The target was small ribosomal subunit protein uS19c, or possibly one domain of it: MSRSLKKIPFISLSLLTKIEKMNKIGSNRNIIITWSRSSTILPLMVGYTFAVYNGREHIPLLISDQMIGYKLGEFVQTRVYLGHTKTDKKSKR

The starting binder was a nanobody (VHH) of 114 residues: QVQLVESGGGLVQAEGSLRLSCLVSGDIDDIYILGWYRQAPGKQREFVARINSGDSTKYADSVRGRFTISKDNSKKTLYLQMGSLQPEDTAVYYCRLATISDYWGQGTQVTVSS

The target site combined helical residues, including Ile19, Glu20, Asn23, Pro43, Leu44 and Asp65, with loop residues such as Asn28 and Val46 and the strand residues Gly47 and Tyr48. Numbering runs sequentially along each chain rather than by an antibody scheme, and CDR1 to CDR3 are the nanobody's binding loops. Nothing here was measured: every structure and outcome was computed. Each candidate was made from the best design so far, called the reference, and compared with it.

## Candidate 1: I31N/N52F

Ile31 in CDR1 became a polar asparagine, and Asn52 in CDR2 an aromatic phenylalanine. Neither old residue had assignable contacts, because the starting design could not be placed reliably on the target. The candidate underperformed in silico and was dropped. Its own placement was also uncertain, leaving no structural explanation.

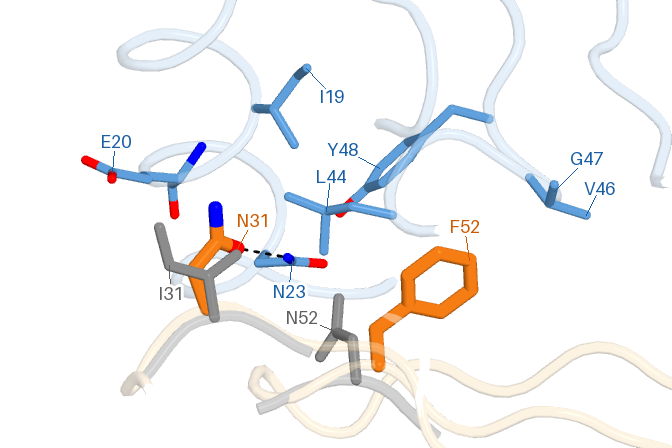
Close-up of I31N/N52F, with old side chains in gray, new ones in orange, and target residues including Glu20, Asn23 and Tyr48 in blue. The close-ups each come from a single predicted structure, whose polar contacts are dashed; the description keeps to bonds found in a majority of the models.

## Candidate 2: S56H/A98Y

Ring-bearing side chains replaced the small Ser56 in CDR2 and Ala98 in CDR3, whose partners were unknown. The pair was predicted to diminish binding. No dependable binding mode emerged, and the starting design remained the reference.

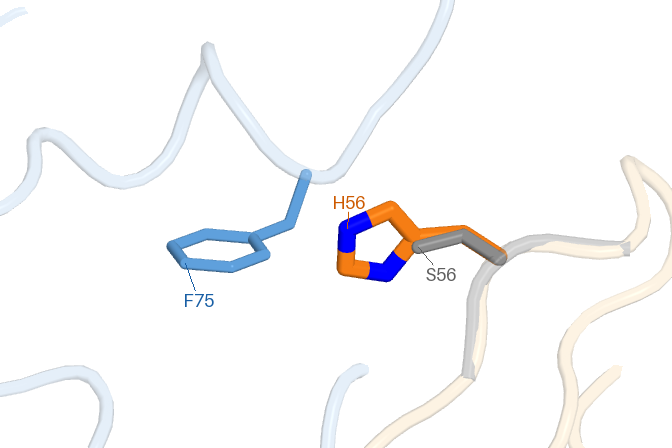
S56H with target Phe75, the old binder superimposed on the new pose.

## Candidate 3: G54W/T57S

In CDR2, flexible Gly54 became a bulky tryptophan and Thr57 lost a methyl group. Neither had established contacts. This candidate was expected to be a weaker binder, and its complex was too uncertain to show why.

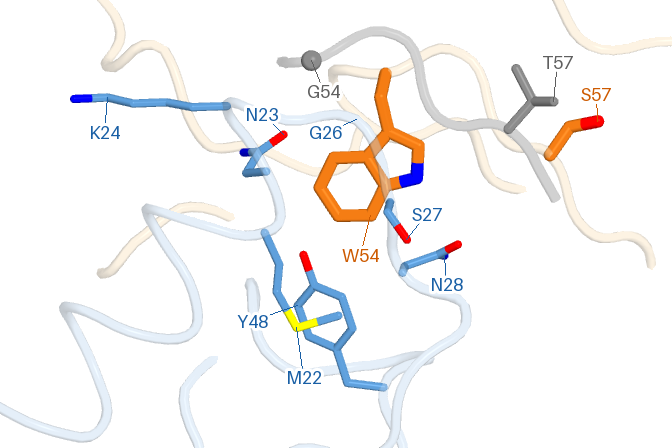
G54W/T57S with target residues including Asn23, Lys24 and Asn28.

## Candidate 4: S53N/I100S

Ser53 in CDR2 became an amide-bearing asparagine, while hydrophobic Ile100 in CDR3 became small and polar. Their original contacts were undefined. The candidate underperformed the reference in silico, again without a trustworthy pose to interpret.

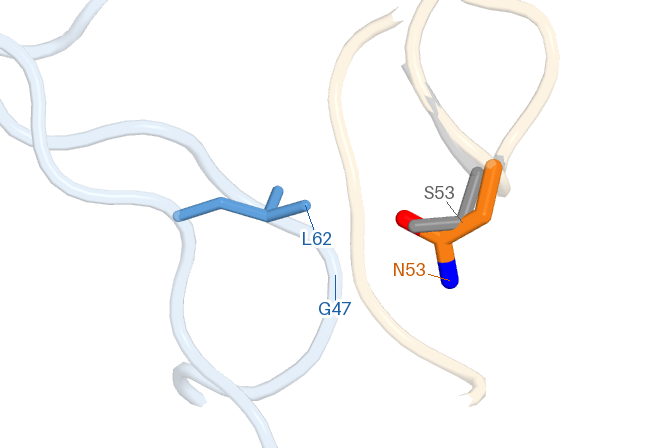
S53N with target Gly47 and Leu62, the old binder overlaid on the new pose.

## Candidate 5: T99S/D102L

Both edits fell in CDR3, at positions with no known partners: Thr99 was trimmed to serine, and acidic Asp102 became leucine. Together they were predicted to diminish binding. The binder's position stayed unresolved, and neither edit was kept.

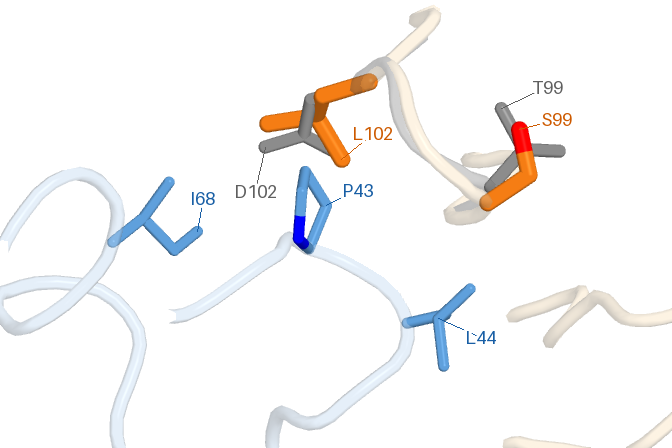
T99S/D102L with target Pro43, Leu44 and Ile68.

## Candidate 6: N52Q/S53Y

Asn52 was lengthened by a methylene group, and its CDR2 neighbour Ser53 became tyrosine. What the old residues touched was unknown. The result was expected to be a weaker binder, for reasons the uncertain model could not reveal.

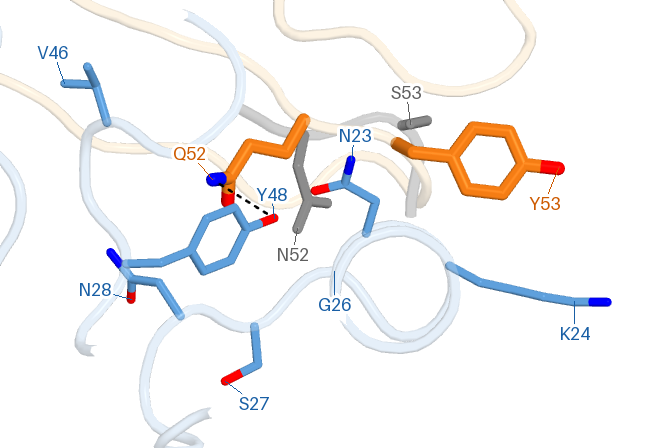
N52Q/S53Y with target residues including Asn23, Asn28 and Tyr48.

## Candidate 7: I31S/N52S

Serine replaced both Ile31 in CDR1 and Asn52 in CDR2, neither of which had defined contacts. This candidate outperformed the starting design in silico and became the reference.

The complex could now be interpreted. Binder Ser31 rested against target Glu20, and binder Ser52 hydrogen-bonded to the backbone of target Asn23. Smaller side chains may have let the loops settle against this helix, although the two edits' contributions could not be separated.

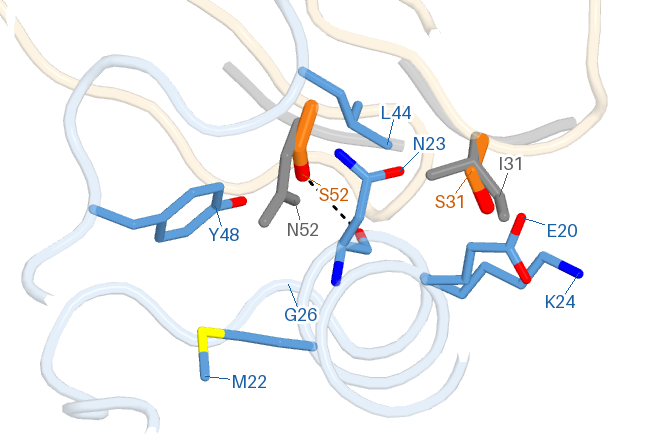
I31S/N52S with target residues including Glu20, Asn23 and Leu44.

## Candidate 8: D30P/S101Y

Proline replaced Asp30 in CDR1, which had grazed target Lys24, and tyrosine replaced Ser101 in CDR3, which had brushed target Pro43. The edits were predicted to diminish binding, and the pose became unreliable. Proline's backbone restriction or tyrosine's bulk might have been responsible, but there were no dependable contacts to judge by.

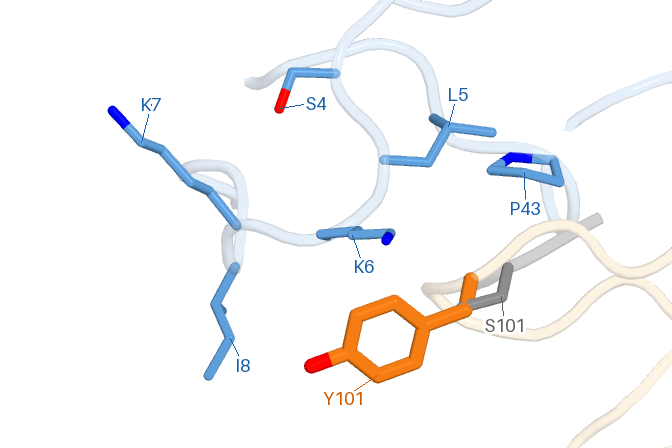
S101Y with target Pro43 and the target segment from Ser4 to Ile8.

## Candidate 9: D27Y/D30Y

Two CDR1 aspartates became tyrosines. Asp27 had no consistent partner, and Asp30 only just reached target Lys24. The candidate underperformed in silico by a wide margin and could not be placed with confidence. Such marginal contacts did not explain so large a loss; altered charge or loop shape was a possibility.

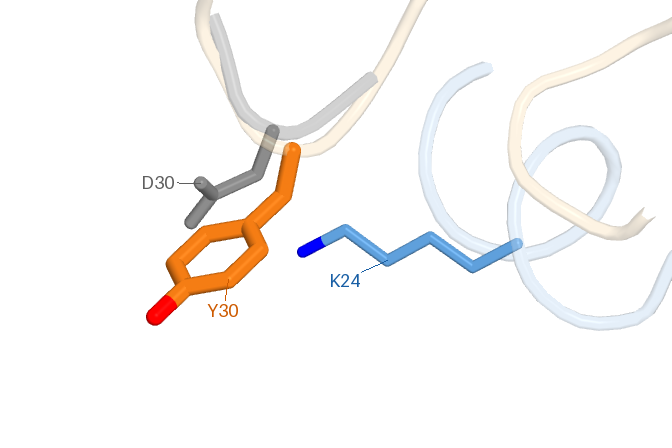
D30Y with target Lys24, the candidate superimposed on the reference pose.

## Candidate 10: D30E/G54H

Binder Asp30, at the fringe of target Lys24, was lengthened to glutamate. Histidine replaced binder Gly54, whose backbone had hydrogen-bonded to that of target Asn23. The candidate was expected to be a much weaker binder, and it had no clear binding mode. Since the negative charge was preserved, added bulk or the loss of glycine's backbone freedom seemed a likelier cause.

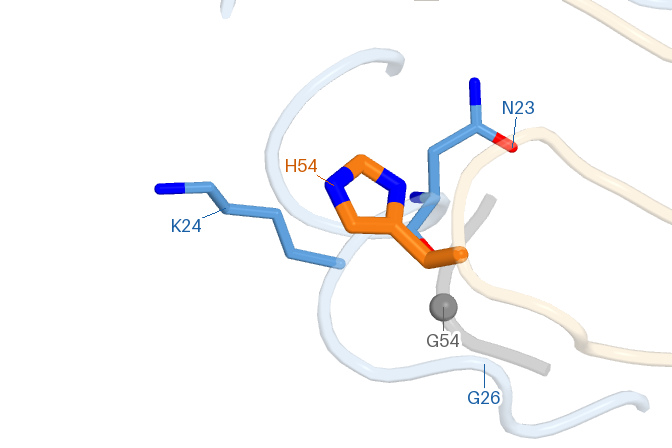
G54H with target Asn23, Lys24 and Gly26.

## Candidate 11: D30S/I33V

Two CDR1 side chains were shortened: Asp30, which lightly touched target Lys24, and Ile33, which lay against target Leu44 and Tyr48. This was predicted to diminish binding, so candidate 7 remained the reference. The new pose was uncertain, though valine may have covered the hydrophobic patch less fully.

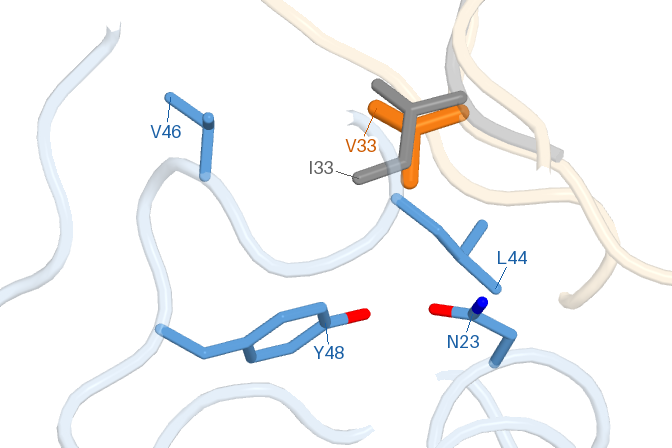
I33V with target Asn23, Leu44, Val46 and Tyr48.

## Candidate 12: S52Y/K58N

In CDR2, tyrosine replaced Ser52, which had hydrogen-bonded to the backbone of target Asn23, and asparagine replaced Lys58, which had skimmed target Gly47. The candidate outperformed the reference in silico, and both edits were carried forward.

Binder Tyr52 lay against target Asn28 and Tyr48 and hydrogen-bonded to the backbone of target Val46. Binder Asn58 made only glancing contact with target Asn28 and Gly47. Tyrosine plausibly suited this spot because its ring offers packing surface while carrying a hydroxyl out to a more distant backbone. Removing the lysine's charge could also have contributed.

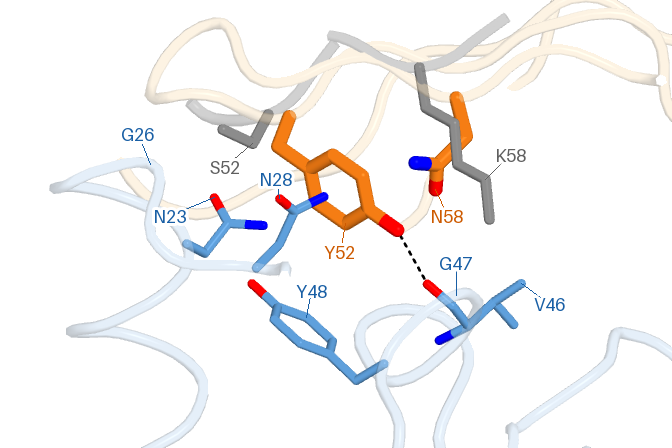
S52Y/K58N with target residues including Asn28, Val46, Gly47 and Tyr48.

## Candidate 13: I33N/G54N

Asparagine replaced binder Ile33, which rested on target Leu44, and binder Gly54, which shared a backbone hydrogen bond with target Asn23. Predicted binding was essentially unchanged, and the edits were not kept.

Binder Asn33 hydrogen-bonded to the backbone of target Leu44. Binder Asn54 kept glycine's backbone bond, added a hydrogen bond to the backbone of target Met22, and leaned on target Asn23 and Lys24. Binder Arg50 also met target Val46. The new hydrogen bonds may only have repaid the cost of stripping water from polar groups and giving up hydrophobic contact.

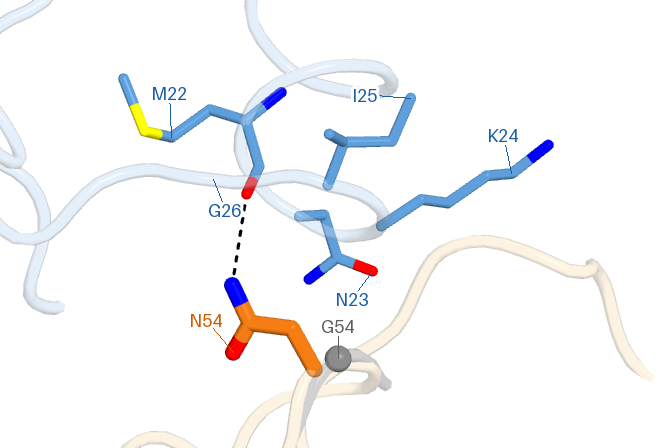
G54N with the target segment from Met22 to Gly26.

## Candidate 14: D30S/S31L

In CDR1, Asp30, in faint contact with target Lys24, became serine, and Ser31, set against target Glu20, became leucine. The pair was predicted to boost binding, making this candidate the reference.

Binder Ser30 had no persistent partner, but Leu31 nestled among target Ile19, Glu20, Asn23 and Leu44. Binder Ile33 gained contact with target Val46, and binder Ser56 with target Asn28. Meanwhile, binder Tyr32 lost its backbone hydrogen bond to target Asn23, and binder Ile100 left target Leu42. The backbone of binder Gly54 still bonded to target Asn23, though no longer to its backbone. Leucine probably helped by bridging hydrophobic surfaces from two target segments, but its effect was not isolated from D30S.

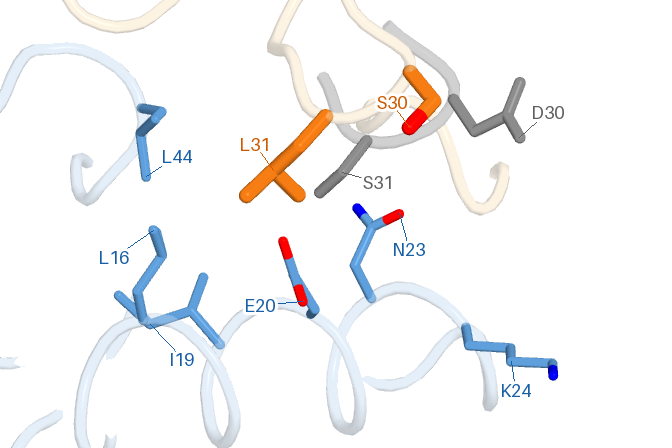
D30S/S31L with target residues including Ile19, Glu20, Asn23 and Leu44.

## Candidate 15: L31V/Y52Q

Valine replaced binder Leu31, which touched target Ile19, Glu20, Asn23 and Leu44. Glutamine replaced binder Tyr52, which engaged target Asn28, Tyr48 and the Val46 backbone. The candidate was expected to be a far weaker binder.

Binder Val31 touched target Lys24 but no longer reached target Ile19. Binder Gln52 contacted and hydrogen-bonded to target Tyr48, losing tyrosine's other partners, and binder Ile33 came away from target Val46. Shorter reach at position 31, loss of the ring at 52, or both probably loosened the fit.

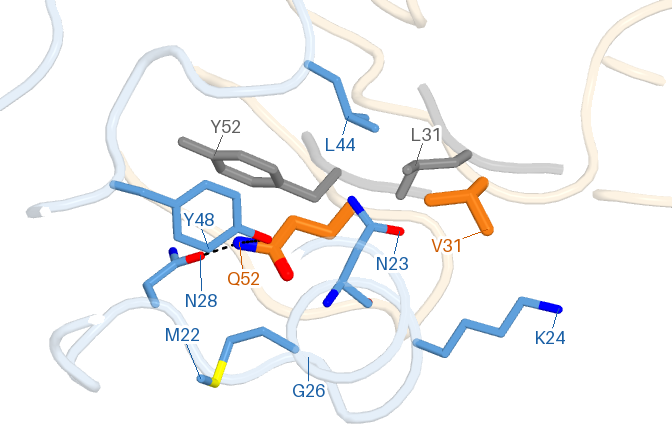
L31V/Y52Q with target residues including Asn23, Lys24, Leu44 and Tyr48.

## Candidate 16: L31F/G54A

Binder Leu31, spanning target Ile19 and Leu44, became phenylalanine. Binder Gly54, whose backbone bonded to target Asn23, became alanine. These edits were predicted to diminish binding sharply.

Binder Phe31 touched target Leu16, Glu20 and Leu44 but missed target Ile19 and Asn23, while binder Ala54 met target Lys24. Binder Ser56 and Thr57 both lost their hold on target Asn28. Either the broad ring or the added methyl group may have displaced CDR2.

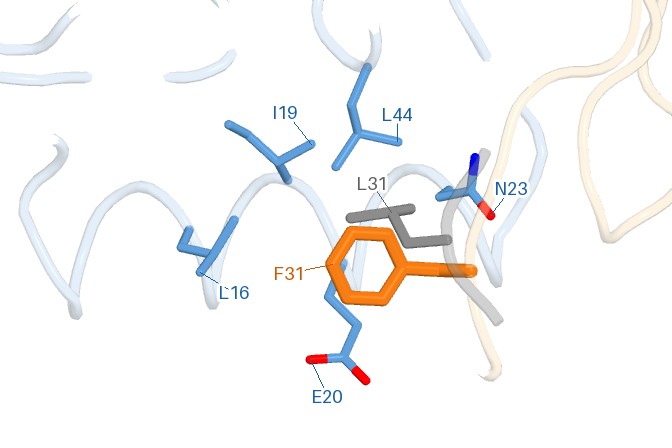
L31F with target Leu16, Ile19, Glu20, Asn23 and Leu44.

## Candidate 17: L31I/Y52D

Binder Leu31, seated against target Ile19, Glu20, Asn23 and Leu44, became its isomer isoleucine. Aspartate replaced binder Tyr52, the partner of target Asn28, Val46 and Tyr48. In silico, the candidate underperformed heavily.

Binder Ile31 exchanged target Ile19 and Asn23 for Lys24. Binder Asp52 touched target Asn23 and hydrogen-bonded to target Tyr48. Binder Ile33 lost target Val46, and binder Asn58 lost a hydrogen bond to target Asn28. The resemblance to candidate 15 suggested that branching near the backbone at 31, a smaller polar residue at 52, or their combination fitted poorly.

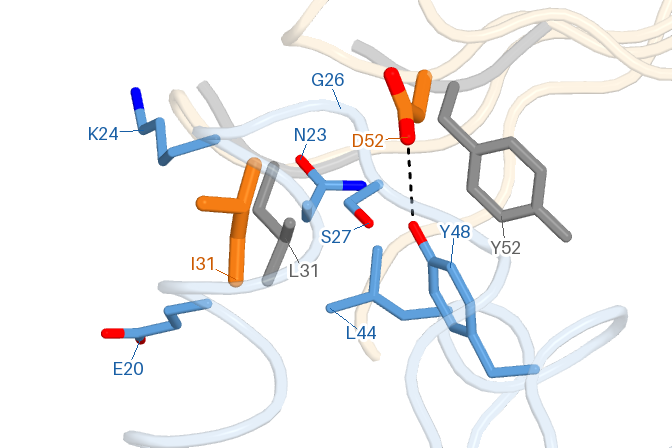
L31I/Y52D with target residues including Glu20, Asn23, Leu44 and Tyr48.

## What the predictions favored

Candidate 14 was the best design overall: QVQLVESGGGLVQAEGSLRLSCLVSGDIDSLYILGWYRQAPGKQREFVARIYSGDSTNYADSVRGRFTISKDNSKKTLYLQMGSLQPEDTAVYYCRLATISDYWGQGTQVTVSS

It differed from the start by D30S/I31L/N52Y/K58N and far outperformed it in silico, with a modelled interface of moderate confidence.

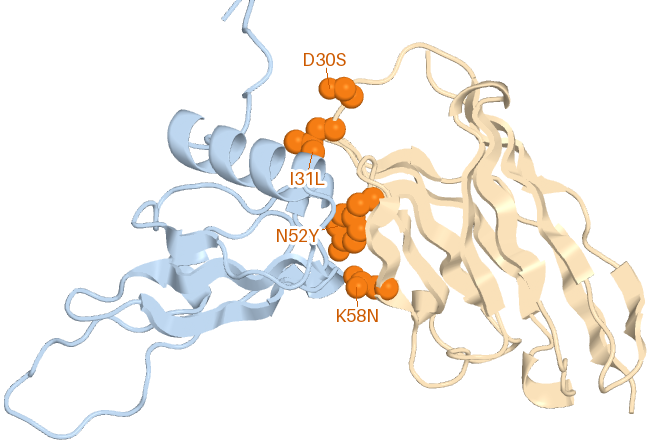
The whole final complex, with the target in pale blue, the binder in pale orange, and side chains that differ from the start as orange spheres.

The predictions favored a hydrophobic side chain of leucine's shape at binder position 31, reaching target Ile19 and Leu44, with binder Ile33 covering target Leu44 and Val46. At binder position 52 they favored tyrosine, with its ring against target Asn28 and Tyr48 and a hydrogen bond to the target Val46 backbone. Small or neutral polar residues completed CDR2: Ser53 and Gly54 hydrogen-bonded to target Asn23, while the binder's Ser56, Thr57 and Asn58 engaged target Asn28.

Unchanged residues carried the rest of the interface. Target Asp65 formed a hydrogen bond with binder framework Tyr37 and a salt bridge with binder Arg96. Binder Ala98 and Asp102 rested on target Pro43, and binder Thr99 paired backbone to backbone with target Leu44.

The predictions disfavored candidates that exchanged the binder's Leu31 for valine, isoleucine or phenylalanine, or its Tyr52 for glutamine or aspartate. They also disfavored those with tyrosines at both 27 and 30, or with tryptophan, histidine or alanine at 54, although asparagine there was tolerated. Because edits always came in pairs, each preference at a single position remained an inference.